Side-chain swaps in an antibody Fv against the toxin RelE

The target was the bacterial addiction module toxin RelE, possibly a single domain of it: MKVIGKGVINEFKAKHADARSQVDSWLAEAEAAVWETPAGVKQRYGSASIINSNVVFNIKGNAYRLWVKINYKNGVVLIKKAGTHNEYMKWSIE

The starting Fv, with its heavy chain (HC) and light chain (LC) each numbered sequentially, was: VH: EVKLVESGGGLVKPGGSLKLSCAASGFTLSRYTMSWIRQTPEKRLEWVATIKPLGDEIYYPDSVKGRFTISKDNARNTLYLQMSSLRSGDTALYYCTRLAENPHEMDVWGQGTTVTVSS VL: DVLMTQTPLSLPVSLGDQASISCRSSQSSLYGDGDDDLEWYLQKPGQSPKLLIYKASNRVSGVPDRFSGSGSGTDFTLKISRVEAEDLGVYYCFQINGSTLTFGSGTKLEIK

In silico complex, binder last:
């Protein structure tokens, strides 16, 4: 997949050094992946939450959340937000 | 104008059931985290249920878990609370709230609907 | 479960007095940044609660600067430097811990 909006996770990694290795692993896997459908994402990331184009990944168990939009047709992952679980509790779809 | 209007409150006997509704206008309900908050006769605010727009995750406190069910109808732009096995401790004014991530957290509250559980 | 206790439960004041309200949480936030997630709400008579302070110390736009929040960890304070009639009502602290939403016990600010 082509991953866009990496500035979001770069800022997140700067704030949360304990999550850095798992975020880097997620990014490497996302860039290498060919996700043609939501099922492909769910197969690799069984705890991911998927509603339409919106996908929320767990990072470091329940500590952190990563929200992306996936265009499966064009093979694009747009990073929307990364944050703590408490921040995630307040996120809205804009 | 952003607005929430609760309805469906009333008098019910212990062990009874009631379904509350919250009609949203001026925004798309399915885009936001929505919660039910109740205010007891003693003026305590108690969280009752949350439904999130991302992941479709639903959360309850232990006090209502298994008795209450939060749901939404996106086509009707309406939030629901199905209550069952009601107790006297569930007597309260029930608010519907929209949770916002900007500095105006829970920035939209309805007027509330009263539930009275009495024998 | 997280318990949030406010003191005092009732705070009688004269107009122009300073008021101070404490909020104590039974435990700090579960996920490492919850110390600054504390909020203060005011419920005026016949109204729904309204947010005054977020992240322990930040005033919502339009809230007078006579309101100030402070504290961290488990201990938080709301101060009103010069109480006005429009400040009367019930004050609640609020925090998210994990997936749990918890309100304080409430403090009624009322005329002496």
């Amino acid at each position: 997949m082509k991953v866009i909006g990496k500035g979001v996770i770069n800022e997140f990694k700067a704030k949360h050094a304990d999550a850095r290795s798992q975020v880097d692993s997620w990014l490497a896997e996302a860039e290498a992946a060919v996700w043609e459908t939501p099922a492909g994402v769910k197969q690799r990331y069984g705890s991911a939450s998927i509603i339409n184009s919106n996908v929320v990944f767990n990072i470091k168990g329940n500590a952190y959340r990563l929200w992306v939009k996936i265009n499966y047709k064009n093979g694009v992952v747009l990073i929307k937000k990364a944050g703590t679980h408490n921040e995630y509790m307040k996120w809205s779809i804009e | 104008e952003v607005k929430l209007v609760e309805s469906g409150g009333g008098l019910v006997k212990p062990g009874g059931s009631l379904k509350l509704s919250c009609a949203a206008s001026g925004f798309t309900l399915s885009r936001y985290t929505m919660s039910w908050i109740r205010q007891t006769p003693e003026k305590r605010l108690e969280w009752v249920a949350t439904i999130k727009p991302l992941g479709d995750e639903i959360y309850y406190p232990d006090s209502v878990k298994g008795r209450f069910t939060i749901s939404k109808d996106n086509a009707r732009n309406t939030l629901y609370l199905q209550m069952s096995s009601l107790r006297s401790g569930d007597t309260a004014l029930y608010y519907c709230t929209r949770l916002a991530e900007n500095p105006h957290e829970m920035d939209v509250w309805g007027q509330g609907t009263t539930v009275t559980v009495s024998s | 479960d997280v318990l949030m206790t406010q003191t005092p439960l009732s705070l009688p004041v004269s107009l122009g007095d300073q008021a101070s309200i404490s909020c104590r949480s039974s435990q700090s936030s579960l996920y490492g940044d919850g110390d600054d997630d504390l909020e203060w709400y005011l419920q005026k008579p016949g109204q729904s609660p309204k947010l005054l302070i977020y992240k322990a110390s930040n005033r919502v736009s339009g809230v007078p600067d006579r309101f100030s929040g402070s504290g961290s960890g488990t201990d938080f304070t709301l101060k009103i430097s010069r109480v006005e009639a429009e400040d009367l009502g019930v004050y609640y602290c609020f925090q998210i811990n994990g997936s749990t939403l918890t309100f304080g016990s409430g403090t009624k600010l009322e005329i002496k």

Every structure and binding effect described here was inferred by computation, not observed in an experiment.

The first step was HC K52M. The lysine, in CDR-H2, lay against Y88 and M89 of the target and hydrogen-bonded to their backbone. The swap was predicted to improve binding greatly, and this design became the parent sequence, the one to build on and compare against. Methionine gave up the hydrogen bonds but kept the packing, while HC T33 settled against the target's M89 and HC L54 lost several contacts. A flexible, uncharged chain probably suited these greasy neighbors better, since a lysine pays to shed its water.

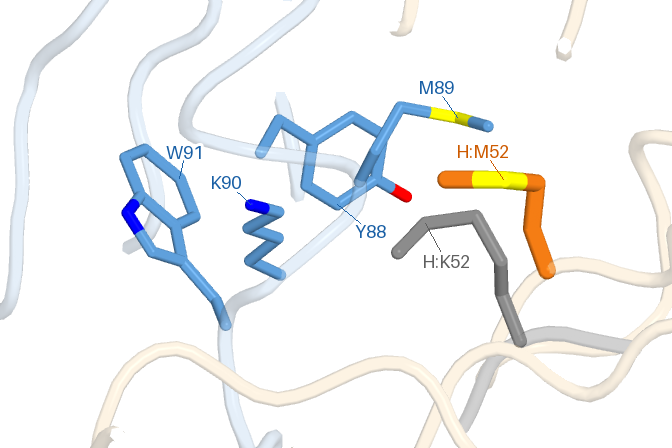
HC K52M beside the target's Y88, M89, K90 and W91, with the old side chain gray, the new one orange and target residues blue. Throughout, dashed lines are the polar contacts of just the one model drawn; the text counts only contacts that most of the models share.

Next came HC M52K + HC E101D + LC D36N. The methionine rested on RelE's Y88 and M89, HC E101 paired with its K81 and touched K90, and LC D36 had no lasting partner. This design came out far behind in the prediction. The lysine again bonded to the target backbone, the shorter aspartate held K81 but let go of K90, and the asparagine stayed unengaged. Undoing the earlier swap was a likely cause, though the other two may have contributed.

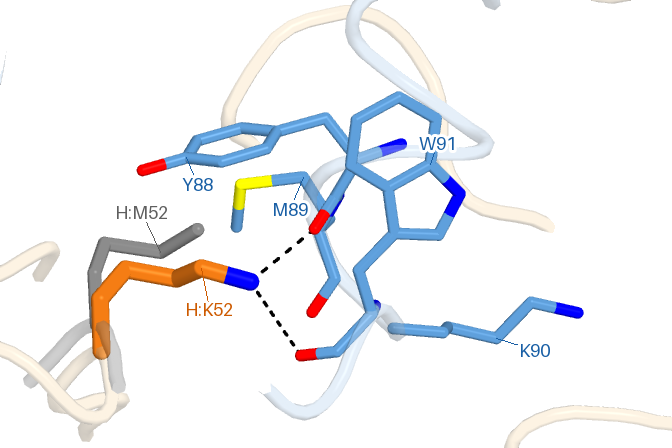
HC M52K with the target's Y88, M89, K90 and W91.

The third step combined HC L54F + HC A100G + HC E105S. The leucine sat on the target's strand residues S49 and I51; in CDR-H3, the alanine only grazed K90 and the glutamate made no persistent contact. Together the swaps were predicted to stabilize the complex, and all three entered the parent sequence. Phenylalanine spread across RelE's S49, I50, I51, N54, V56 and I93, as a broad ring can on a largely hydrophobic patch. The glycine still grazed K90, but HC S105 and the backbone of HC P103 now hydrogen-bonded to it, while HC E101 lost its bonds to K81 and K90. This step alone could not divide the credit.

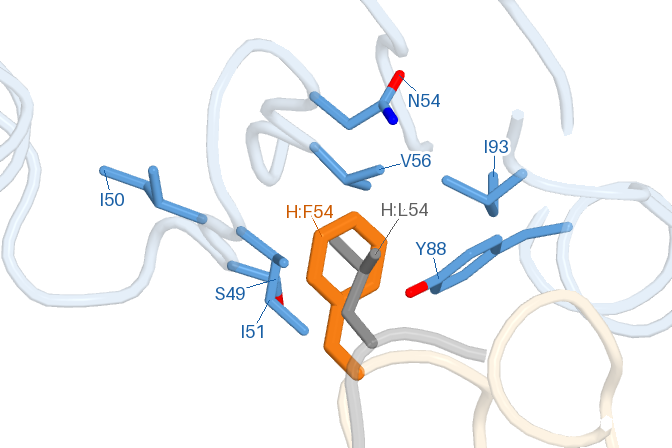
HC L54F among the target's S49, I50, I51, N54, V56, Y88 and I93.

HC S105W then replaced the serine that bonded to the target's K90. The swap was predicted to impair binding and was dropped. Tryptophan leaned on N86 and K90 of RelE, but the hydrogen bond disappeared, as did the packing of HC N102 on K90. The large ring may have crowded the loop around that lysine.

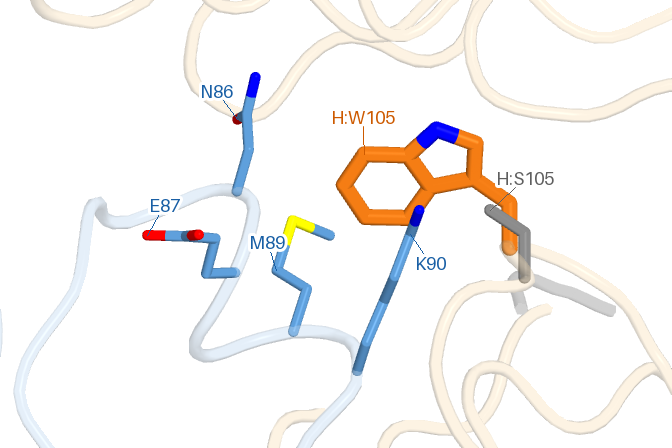
HC S105W near the target's N86, E87, M89 and K90.

LC G34D put an acid in place of a CDR-L1 glycine that had no regular contact with the target. The design came out level in the prediction, so the parent sequence stood. The aspartate hydrogen-bonded to RelE's T84 and N86, but such bonds may have done little more than replace bonds to water.

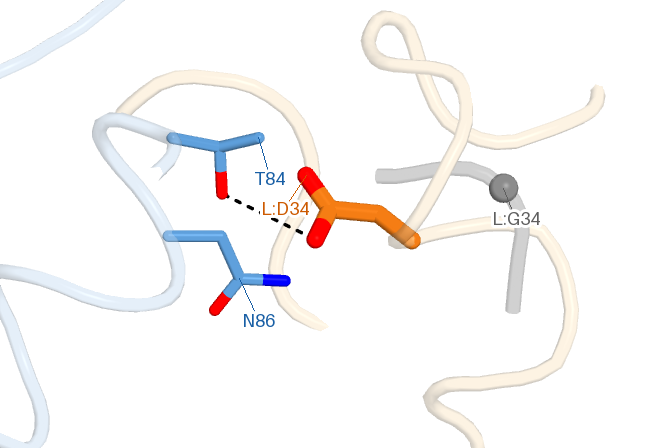
LC G34D by the target's T84 and N86, with the old binder laid onto the new pose.

In CDR-L3, LC G98S changed a glycine that lightly brushed the target's H85, N86 and M89. Predicted binding was essentially unchanged, and the glycine stayed. Serine only skimmed N86, and its hydroxyl apparently found nothing useful to do.

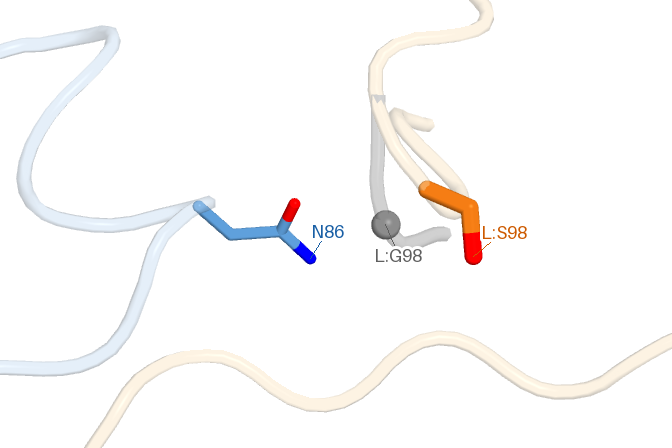
LC G98S next to the target's N86.

HC R31K exchanged one positive residue for another in CDR-H1. The arginine lay along RelE's I93 and E94, with a backbone-to-backbone hydrogen bond to I93. The swap was predicted neither to stabilize nor to destabilize the complex, and it was not kept. Lysine preserved those contacts and added a salt bridge to E94. Either long, basic chain seemed to serve, and a bridge at the target's chain end was probably worth little.

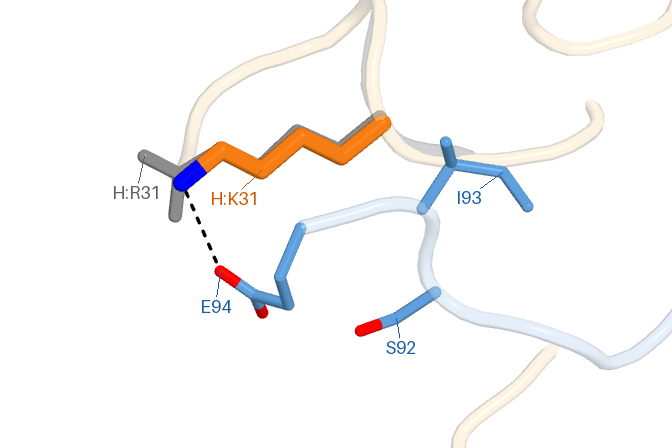
HC R31K alongside the target's S92, I93 and E94.

HC D56E lengthened, by one carbon, a CDR-H2 acid that hydrogen-bonded to the target's S49. The prediction put this design far behind the parent sequence. Glutamate left S49 for a salt bridge with RelE's K42, and HC P53 lost its packing on Y88. The short aspartate had probably helped seat the loop in a way that the new charge pair could not.

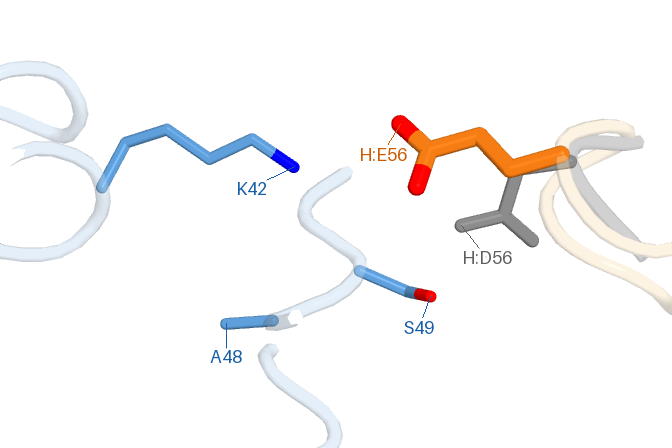
HC D56E with the target's K42, A48 and S49.

The ninth step was HC Y59D + HC G100I + LC I96L. The tyrosine rested on the target's H85, the glycine was just within reach of K90, and the isoleucine's backbone bonded to N86. The combination was predicted to destabilize the complex severely. Aspartate lost H85, the new isoleucine hardly met K90, and leucine kept the backbone bond while packing on N86 and M89. HC N102 and HC P103 released K90, and HC P53 came off Y88. Removing the ring or stiffening CDR-H3 could each have been costly, but neither was tried alone.

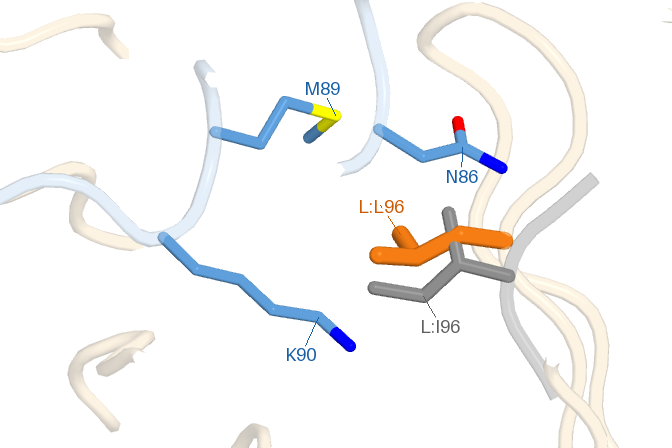
LC I96L beside the target's N86, M89 and K90.

LC G98M brought a longer side chain to the glycine at the fringe of RelE's H85, N86 and M89. The design came out neither ahead nor behind in the prediction and was set aside. Methionine made only glancing contact with H85 and N86. Taken with the serine, it suggested a position with room to spare and little to grip.

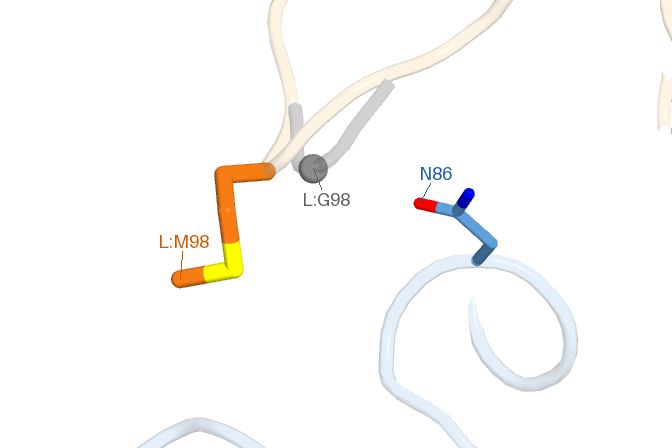
LC G98M near the target's N86.

Then came HC T50V + HC E57Q + LC D33Y. The threonine scarcely reached the target's M89, the glutamate formed a salt bridge with R65, and the aspartate had no settled partner. These swaps were predicted to impair binding, and none was retained. Valine packed on M89 and tyrosine on T84, while glutamine made neutral hydrogen bonds to S49 and R65. Losing the charge pair plausibly outweighed the added packing, although the swaps were not separated.

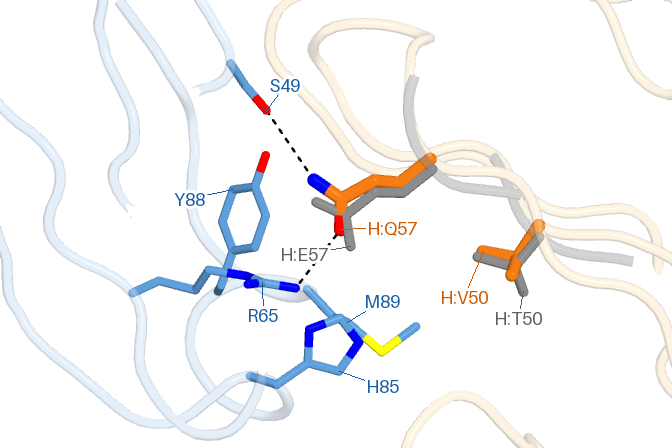
HC E57Q + HC T50V with the target's S49, R65, H85, Y88 and M89.

HC P53A took out a CDR-H2 proline that touched both Y88 and I93 of RelE. By the prediction, the swap impaired binding sharply. Alanine still reached I93 but no longer Y88. Proline likely did two jobs, offering its ring to the tyrosine and restraining the backbone beside HC F54.

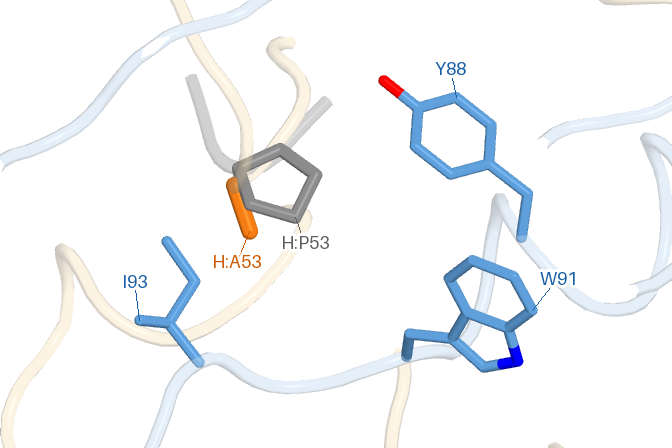
HC P53A with the target's Y88, W91 and I93.

LC Y31H altered a CDR-L1 tyrosine that leaned on the target's N86. No real change in binding was predicted, so tyrosine remained. Histidine kept the packing and added a hydrogen bond to N86. Either ring seemed adequate, and once more an extra polar contact there brought no evident gain.

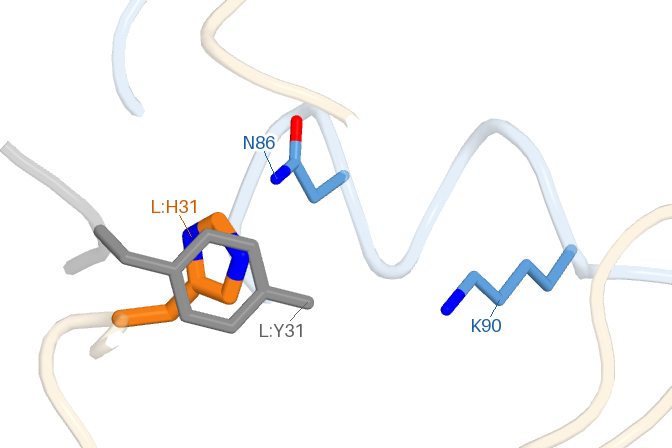
LC Y31H by the target's N86 and K90.

HC F54L restored the starting leucine in place of the ring that covered RelE's S49, I50, I51, N54, V56 and I93. This design came out behind in the prediction, and phenylalanine was kept. Leucine held S49, I50 and I51 but fell short of the rest; HC P53 also lost Y88, and HC Y59 lost H85. As a lone swap, it showed that the phenylalanine mattered in its own right, probably by filling the patch more completely.

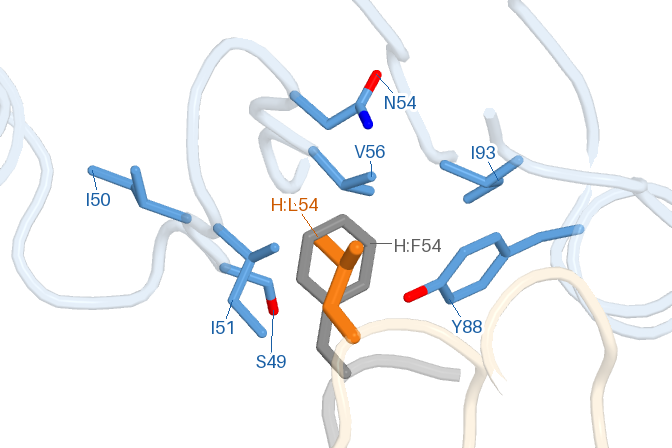
HC F54L among the target's S49, I50, I51, N54, V56, Y88 and I93.

The next step was HC P103D + HC S105E + LC L101I. The proline's backbone and the serine both bonded to the target's K90, and the leucine lightly touched M89. The trio was predicted to destabilize the complex. Neither new acid engaged the target, and isoleucine stayed as marginal as leucine, though HC E101 recovered its bonds to K81 and K90. Acids near a lysine did not guarantee a salt bridge, perhaps because the loop changed shape without its proline.

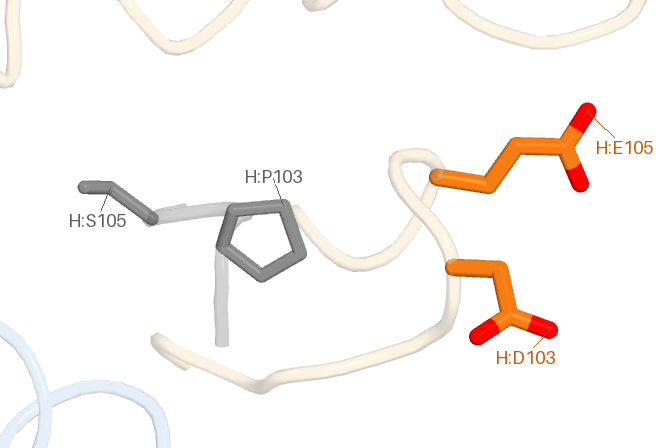
HC S105E + HC P103D, with the old binder laid onto the new pose and no target residue close enough to draw.

HC S105R + LC S99D + LC L101F changed the same K90-bonded serine, a second serine at the edge of RelE's H85 and M89, and the leucine that skimmed M89. A heavy loss of binding was predicted. Arginine found no partner, aspartate remained peripheral, and phenylalanine packed on M89. HC N102 and HC P103 again left K90, and HC P53 left Y88. Bulk and positive charge near the target's lysine may have displaced CDR-H3, but no single swap could be blamed.

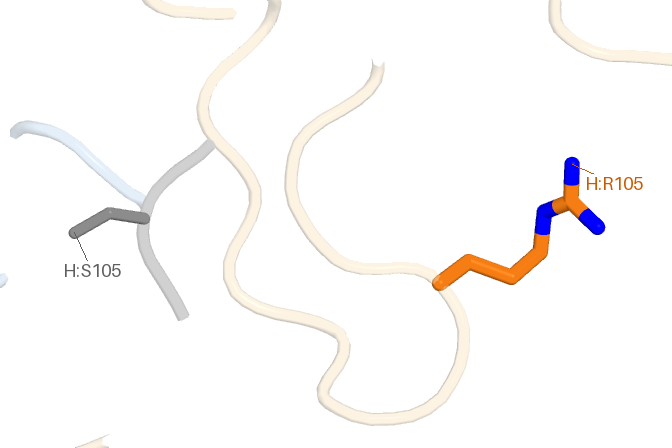
HC S105R, with the old binder laid onto the new pose and no target residue near enough to show.

HC I58K + LC S29L + LC G34D changed three residues, none of which had a sustained contact with the target. The design came out ahead in the prediction and became the parent sequence. LC D34 now formed a salt bridge with RelE's K15, and its neighbor LC D33 bonded to T84. The lysine and leucine stayed off the target, and HC P103 and HC S105 lost their bonds to K90. Since LC G34D alone had made no difference, the other swaps may have acted indirectly; the contacts did not fully explain the gain.

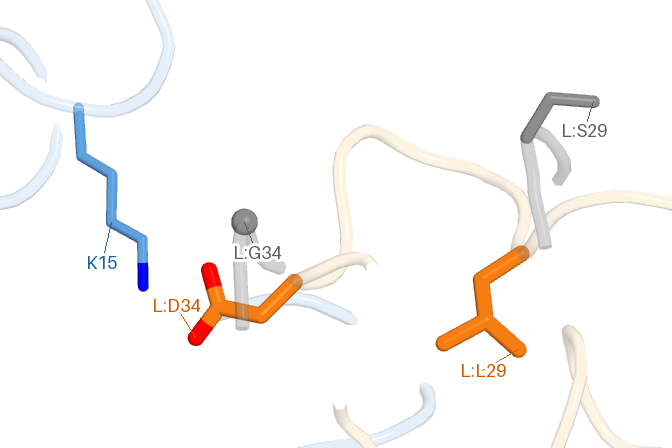
LC G34D + LC S29L with the target's K15.

That design was the best overall, far ahead of the start in the prediction and with a confidently modelled interface. It carried HC K52M + HC L54F + HC I58K + HC A100G + HC E105S + LC S29L + LC G34D.

Its sequence was: VH: EVKLVESGGGLVKPGGSLKLSCAASGFTLSRYTMSWIRQTPEKRLEWVATIMPFGDEKYYPDSVKGRFTISKDNARNTLYLQMSSLRSGDTALYYCTRLGENPHSMDVWGQGTTVTVSS VL: DVLMTQTPLSLPVSLGDQASISCRSSQSLLYGDDDDDLEWYLQKPGQSPKLLIYKASNRVSGVPDRFSGSGSGTDFTLKISRVEAEDLGVYYCFQINGSTLTFGSGTKLEIK

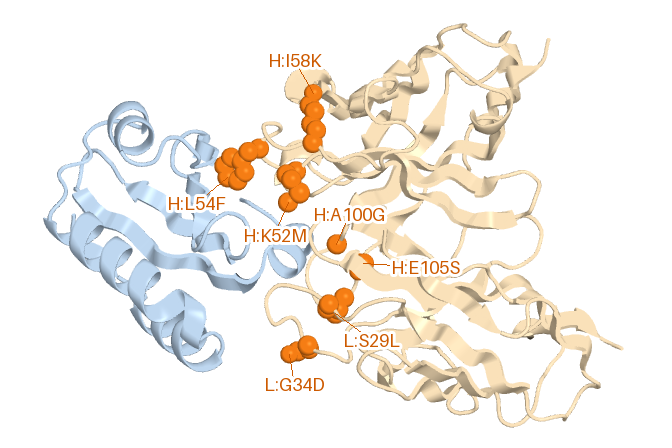
The whole final complex, with the target pale blue, the binder pale orange and side chains that differ from the start as orange spheres.

What the predictions favored against RelE was, above all, a closely fitted CDR-H2. That meant uncharged methionine at HC 52 against the target's Y88 and M89, proline at HC 53 against Y88 and I93, phenylalanine at HC 54 across the patch around I51 and V56, and a short aspartate at HC 56 for S49. With less certainty, they favored glutamate at HC 57 for R65, tyrosine at HC 59 for H85, small residues at HC 100 and HC 105 near K90, and an acidic CDR-L1 facing K15, T84 and K90. HC 31, LC 31 and LC 98 tolerated the alternatives tried.

The predictions argued against lysine at HC 52, smaller residues at HC 53 or HC 54, a longer acid at HC 56 and bulk at HC 105. Added hydrogen bonds and salt bridges often brought no predicted benefit, and every step that pulled HC P53 away from the target's Y88 came out behind.